A site rich in histidines and built mostly from loops poses an awkward chemical problem. Each imidazole ring offers both a flat face for packing and nitrogens that need hydrogen-bond partners, so a binder that covers it has to make up for the water it displaces. On lytic polysaccharide monooxygenase D, an AA9 family enzyme from Botryotinia fuckeliana, such histidines share the surface with tyrosines, leucines and an aspartate. Our binder is a 78-residue miniprotein. All complexes described here are models, and every binding outcome is predicted from them rather than measured.

Target sequence: HGYVSGIVANGVYTAGWQVSYWYDIINKVPYPQTPGWYEEALDLGFVAPDQYSTSDIICHKNAVNANVSATVAAGGTVQFQWTTWPHNIGPVLTYVANCGGSCSTVNKNNLKWVKIDQSGINFSTQVWATGALMANNNTWTSTVPKTLAAGHYIFRHEIIALHGATTANGAQNYPFCVNIDVTGSGTASPAGVAATSFYKATDPGILFNPYVTLSNYTIPGPALWTG

Starting binder sequence: MKIKDKMKKLEDNQYLIMVTKKELKEEKDEVIEFFDKILEDIEKSDKTETEKQQMKNDLKVYKWDVFKHGHIDKIKLI

Predicted complex (target, then binder):
């Protein structure tokens, strides 16, 4: 359980969406505008496999577009900062979608996503990507491919926690979205796919026994785009 | 509503935690006692030792969130 509480892009820290802002909204109290998307996982919870075909897989439960953006150069890095993260079993994934216009108004259901970063498990140490995230102060850094065309993007950063993956519907997806403008001279515009097509509840990287020494792991979702 | 109605065990590994920052400041010992009771429920459960550790790790996150922000909703461990 947890969420992306902030990012560092172009060396600048920006706070993300906070669950406490939901209470500020309903109480009509001012709250900061952030590039992190509004979402309603008030229990710090997840999207379960039986919800993979719903819009909640895109940017979490009942997500609504952020109205501001951070900035990163193509070839630069985005560090995603999580709340205190408690689960050391599972992959870490980062996707981008071109908004085709304003990220504040695009229909999230029309976004086409390209995977730009993925990490599963180190087979020699048996350390999962989430284990490395926890060891790095609950942060993960993704590199933006240098060839990516400048534009207005949404970054979808996700942990898939697999501590319950031996049971059907036991995997836990934690997808969070951040508006980030990409600058630079890149020309690549990869096609992407809908987030509702990323995962099946029975995928070999979703429903399996993670409590053995692994010699392989199929990272869920579309193939990594390397630029 | 009294704080006891805002913090209770539901079915299975589910709990209600609906405390404000004000209630947390004024009734901190009752909030701590509730989290200690949840920890006891985890230890007495029929889960594996690995599952119990993951539930305890989630409990630390919920405790951190409640003491920092207050929290309103039903939670589920594991």
């Amino acid at each position: 359980h947890g969420y992306v509480s902030g990012i560092v892009a172009n060396g600048v820290y920006t706070a993300g969406w906070q669950v406490s802002y939901w209470y500020d909204i309903i109480n009509k109290v001012p709250y900061p505008q952030t590039p992190g998307w509004y979402e309603e996982a008030l229990d710090l919870g997840f999207v379960a496999p039986d919800q993979y075909s719903t819009s909640d897989i895109i940017c979490h439960k009942n997500a609504v577009n952020a109205n501001v953006s951070a900035t990163v150069a193509a070839g630069g890095t985005v560090q995603f900062q999580w709340t205190t993260w408690p689960h050391n079993i599972g992959p870490v994934l980062t996707y981008v979608a071109n908004c085709g216009g304003s990220c504040s108004t695009v229909n999230k259901n029309n976004l086409k996503w390209v995977k730009i970063d993925q990490s599963g498990i180190n087979f020699s140490t048996q350390v999962w990507a989430t284990g490395a995230l926890m060891a790095n102060n609950n942060t993960w850094t993704s590199t933006v491919p240098k060839t990516l065309a400048a534009g207005h993007y949404i970054f979808r950063h996700e942990i898939i926690a697999l501590h319950g993956a031996t049971t059907a519907n036991g995997a836990q997806n934690y997808p969070f979205c951040v508006n980030i403008d990409v600058t630079g001279s890149g020309t690549a515009s990869p096609a992407g796919v809908a987030a509702t097509s990323f995962y099946k509840a029975t995928d070999p990287g979703i429903l399996f026994n993670p409590y053995v020494t692994l010699s392989n792991y199929t990272i869920p979702g579309p193939a990594l785009w390397t630029g | 509503m009294k704080i006891k109605d805002k913090m209770k065990k539901l079915e299975d590994n589910q709990y209600l935690i609906m405390v404000t920052k004000k209630e947390l400041k004024e009734e901190k010992d009752e909030v701590i006692e509730f989290f200690d009771k949840i920890l006891e429920d985890i230890e007495k459960s029929d889960k594996t030792e690995t599952e119990k550790q993951q539930m305890k790790n989630d409990l630390k996150v919920y405790k951190w969130d409640v003491f920092k922000h207050g929290h309103i909703d039903k939670i589920k461990l594991i």

The binder initially meets the target mainly through its second helix. Along that helix, T50 rests on target Y211, Q54 on target H87 and H163, and N57 and V61 on target P86. Binder D58 hydrogen bonds to target H1 and H87, while binder Y62 bonds to target H1 and the backbone of target D43. Farther along, binder W64, D65 and H69 meet target T83, L44 and S20, respectively, and the following loop reaches target L42 and Y23. Each variant is compared with the parent sequence, meaning the best design up to that point.

We begin with N to D at position 57, which is computed to be slightly unfavorable. The asparagine, in the second helix, lies against target P86 and hydrogen bonds to its backbone, whereas the variant cannot be placed reliably on the target. A proline backbone offers only an acceptor, so a plausible cause is that aspartate lacks the amide's donor. The parent sequence stays.

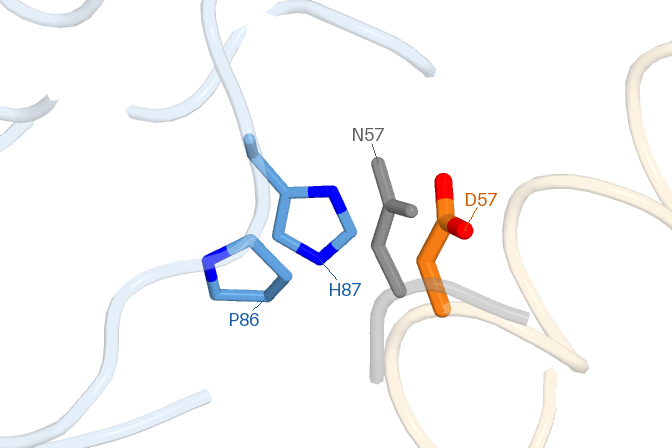
N to D at position 57 beside target P86 and H87, with the old side chain in gray, the new one in orange and target residues in blue. Here and below, any dashes link polar atoms that lie close in one sampled model; the description keeps to bonds found in a majority of the models.

Combining W to E at position 64 with H to I at position 71 is expected to enhance affinity. On the helix, tryptophan packing against target T83 gives way to a glutamate hydrogen bond with target T84. In the loop, histidine's bond to the backbone of target L42 is lost, and isoleucine only grazes target Y23. A polar partner may suit the threonines better than an indole does, but we cannot separate the two effects. Both mutations enter the parent sequence.

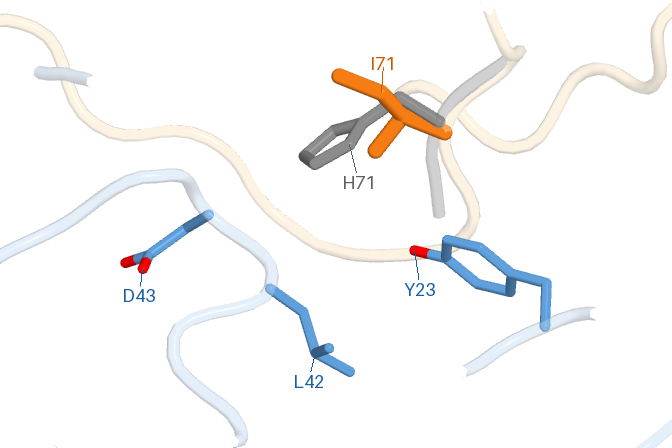
H to I at position 71, with target Y23, L42 and D43.

With Q to E at position 54, predicted affinity is essentially unchanged. Either helix residue hydrogen bonds to target H87 and packs against target H87 and H163, as their similar shapes would suggest. Contacts appear elsewhere, including a bond from binder D65 to target Y3, without a net benefit. The variant is set aside.

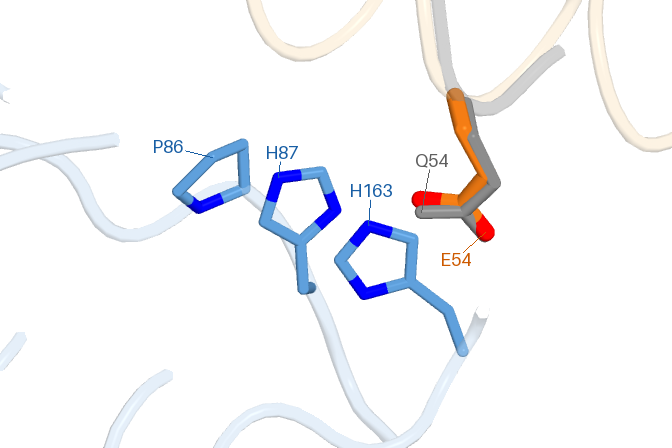
Q to E at position 54, with target P86, H87 and H163.

Changing I to F at position 72 is expected to reduce affinity greatly. This loop isoleucine only brushes target Y23 in the parent, and the variant has no dependable binding geometry. So faint a contact does not explain so large a loss, though a rigid ring may be hard to accommodate here. Isoleucine is retained.

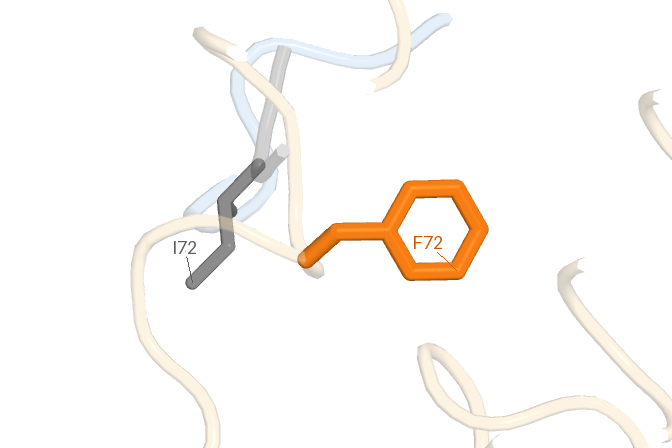
I to F at position 72, with the parent binder superposed on the variant's pose.

Next, K to N at position 76 is computed to be favorable. The lysine, in the third strand, scarcely reaches target H1, but the asparagine hydrogen bonds to it through the binder's main chain. Since the bond comes from the backbone, the shorter, neutral side chain probably helps indirectly, by letting the strand settle against the target. This variant becomes the parent sequence.

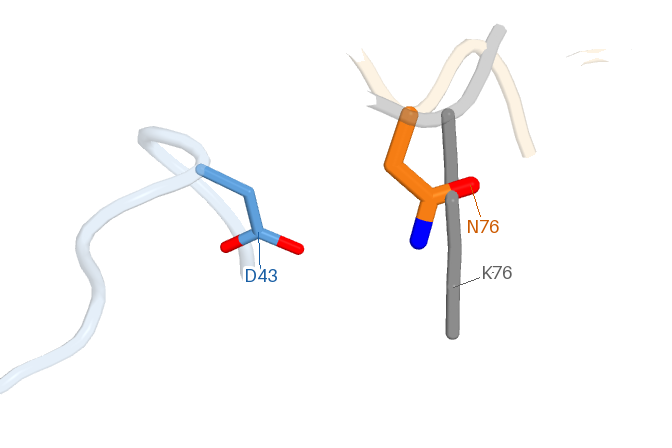
K to N at position 76, near target D43.

The pair T to Q at position 50 and Q to E at position 54 is expected to enhance affinity. Both helix positions keep their partners, target Y211 for the first and target H87 and H163 for the second, so the contacts offer no clear explanation. Glutamate alone was neutral in an earlier parent, which points toward the glutamine or the combination. Both mutations are carried forward.

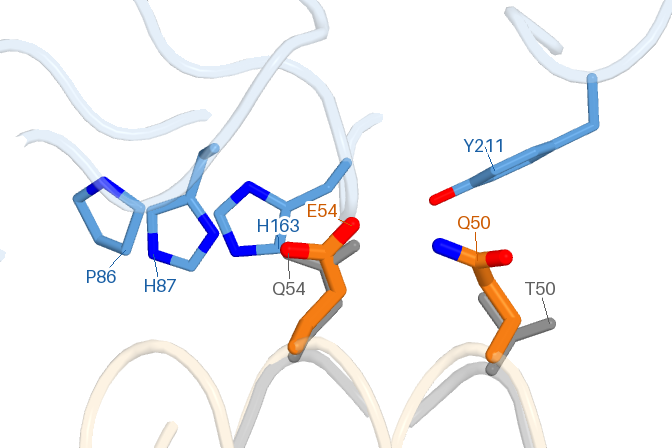
T to Q at position 50 and Q to E at position 54, with target P86, H87, H163 and Y211.

Making E to L at position 54 together with E to Y at position 64 is computed to be strongly unfavorable. The parent's glutamates hydrogen bond to target H87 and T84, respectively, and the variant yields no trustworthy complex. Leucine cannot supply the first bond, and tyrosine returns a large ring to the place tryptophan once held. Either could matter, and neither is kept.

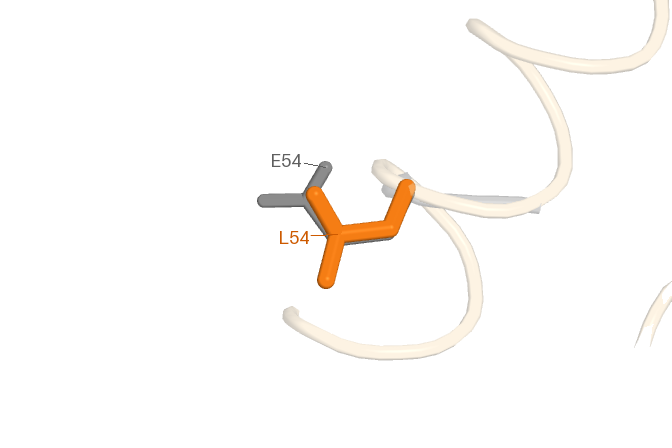
E to L at position 54, with the parent binder overlaid on the variant's pose.

For T to L at position 20 with Q to N at position 50, a large reduction in affinity is expected. Binder T20 sits in a loop with no persistent target contact, while binder Q50 lies on target Y211. The variant's placement is uncertain, so we can only speculate that asparagine fits the tyrosine poorly or that leucine disturbs the binder's own loop. The parent sequence stands.

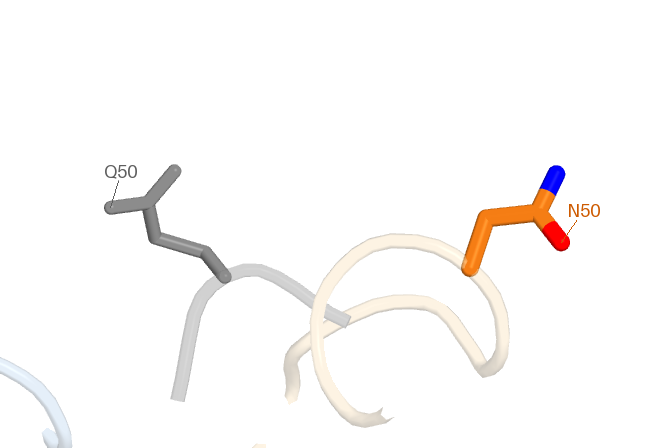
Q to N at position 50, with the parent binder aligned to the variant's pose.

A variant carrying E to H at position 64 and I to M at position 72 is computed to be roughly neutral. Histidine gives up the bond to target T84 and finds no lasting partner, and binder E54 loses its packing on target H87. Methionine, however, settles against target L44, where isoleucine only skims target L42 and L44. Gains and losses may cancel, and methionine's flexibility may explain why it is tolerated where phenylalanine is not. Neither mutation is adopted.

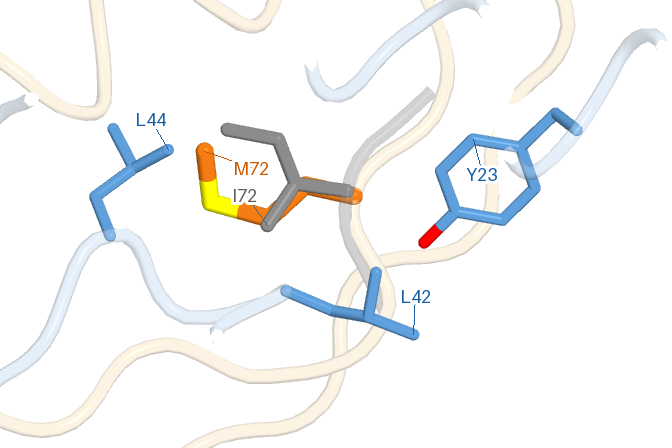
I to M at position 72, with target Y23, L42 and L44.

Shortening E to D at position 54 leaves predicted affinity about the same. Aspartate still touches target H163 but loses the hydrogen bond and packing with target H87, and binder D58 also stops packing on that ring. New bonds from binder D65 to target Y3 and from binder D73 to target Y23 may compensate. Glutamate stays, although its bond appears dispensable.

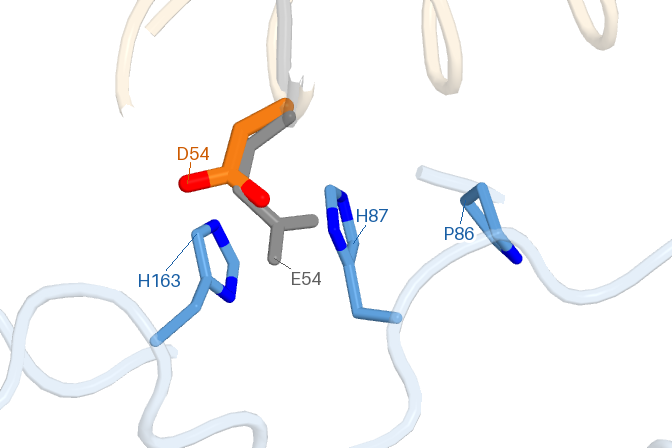
E to D at position 54, with target P86, H87 and H163.

Together, I to Y at position 71 and N to R at position 76 are expected to have little effect on affinity. Tyrosine extends the loop's packing from target Y23 to target V19 as well. Arginine keeps the main-chain bond to target H1, replaces asparagine's hydrogen bond to target D43 with a salt bridge, and leans on target F46. Additional contacts need not pay off, perhaps because desolvating and ordering large side chains has a cost. The parent sequence is unchanged.

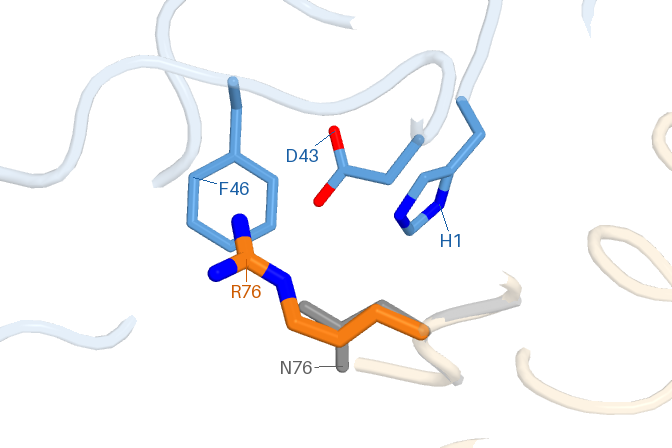
N to R at position 76, with target H1, D43 and F46.

The mutation T to S at position 20 is computed to be about neutral. Neither loop residue engages the target consistently, and small contact shifts elsewhere bring no net change. Serine preserves the hydroxyl, which suggests that threonine's methyl group matters little. Threonine remains.

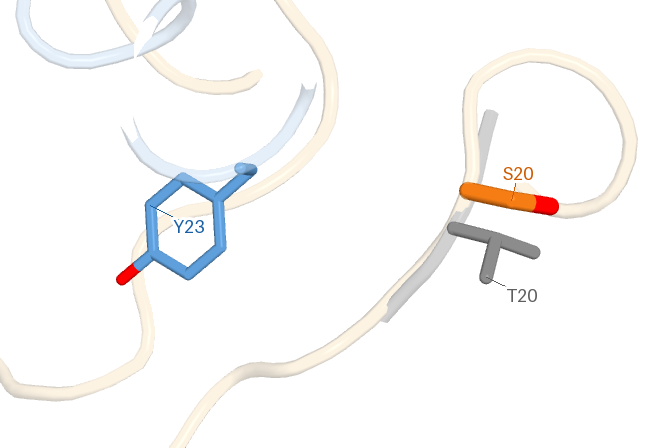
T to S at position 20, with target Y23.

Reversing a charge, D to R at position 73, is expected to enhance affinity. The loop aspartate makes only glancing contact with target L42, whereas arginine lies against target Y23 and bonds to it through the binder's backbone. A long aliphatic stem and a flat cationic tip both suit an aromatic ring, which likely contributes. Arginine joins the parent sequence.

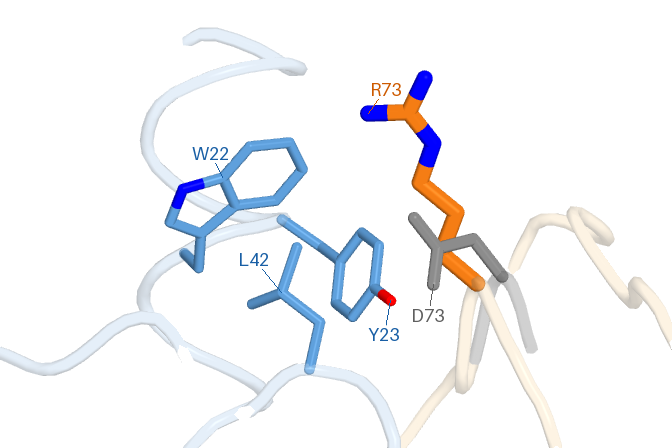
D to R at position 73, with target W22, Y23 and L42.

Introducing D to T at position 58 and Y to R at position 62 is computed to be highly unfavorable. In the parent helix, the aspartate bonds to the ring and backbone of target H1 and to target H87. The tyrosine bonds to target H1 and the backbone of target D43, packing against both and against target L44. No convincing complex emerges for the variant, plausibly because this shared network is disrupted, though we cannot apportion the loss. Both mutations are dropped.

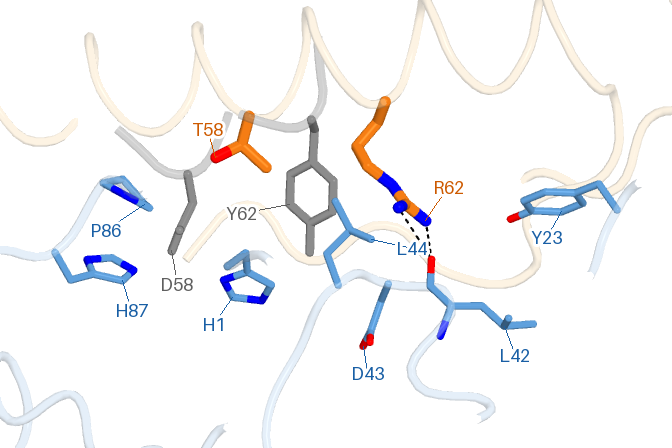
D to T at position 58 and Y to R at position 62, with target H1, D43, L44 and H87 among the residues drawn.

Pairing D to F at position 58 with R to F at position 73 is expected to reduce affinity sharply. The variant's position on the target is unresolved. Phenylalanine cannot reproduce the aspartate's bonds to target H1 and H87, which makes position 58 a reasonable suspect, but the arginine that meets target Y23 is also gone. The parent sequence is kept.

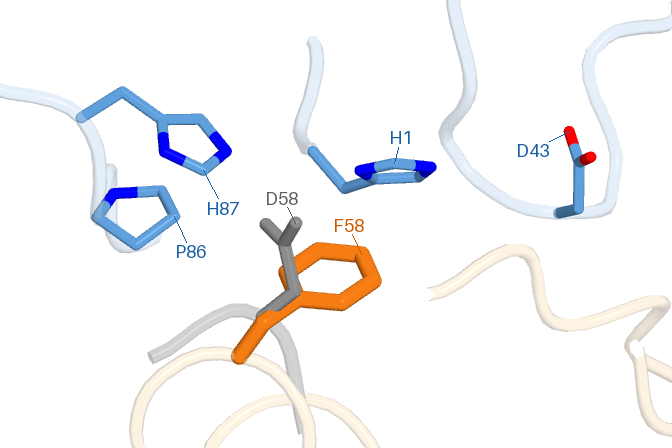
D to F at position 58, with target H1, D43, P86 and H87.

With E to Y at position 54 and R to I at position 73, computed affinity hardly moves. Tyrosine still packs against target H87 and H163, and it hydrogen bonds to target Y211 in place of H87. Isoleucine loses the backbone bond to target Y23 and only lightly touches that residue and its hydrophobic neighbors. New bonds from binder H69 to target Y3 and Q18 may help balance the exchange. The variant is not taken forward.

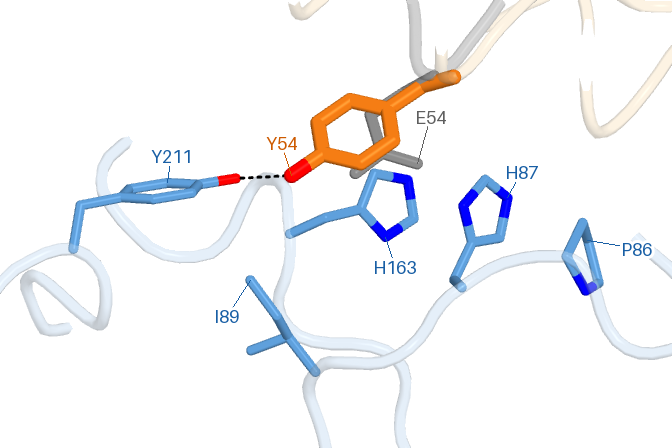
E to Y at position 54, with target P86, H87, I89, H163 and Y211.

The best design is therefore the parent sequence carrying Q50, E54, E64, I71, R73 and N76. Its interface is modelled with confidence, and its predicted binding is far more favorable than that of the start.

Final binder sequence: MKIKDKMKKLEDNQYLIMVTKKELKEEKDEVIEFFDKILEDIEKSDKTEQEKQEMKNDLKVYKEDVFKHGIIRKINLI

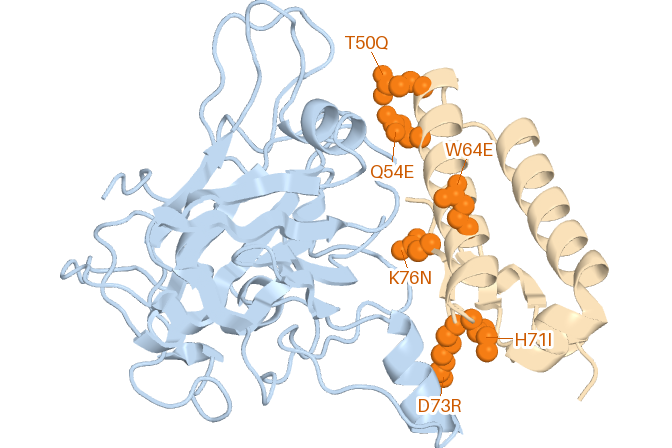
The whole final complex, with the target in pale blue, the binder in pale orange and side chains that differ from the start as orange spheres.

For this target, the predictions favor a helix that presents a short carboxylate at position 58 to target H1 and H87, with a tyrosine at 62 bridging target H1 and D43, although these positions change only in double mutants. Around them, they favor an amide donor at 57 for the backbone of target P86, glutamine at 50 against target Y211, and glutamate at 64 beside target T84, the last two again on paired evidence. Beyond the helix, they favor arginine at 73 on target Y23, an aliphatic residue at 72 near target L44, and asparagine or arginine at 76 with a backbone bond to target H1. Position 54 accepts several side chains that can hydrogen bond and pack on target H163. The models argue against an acid at 57, phenylalanine at 72, and combinations that strip the target's histidines of their polar partners.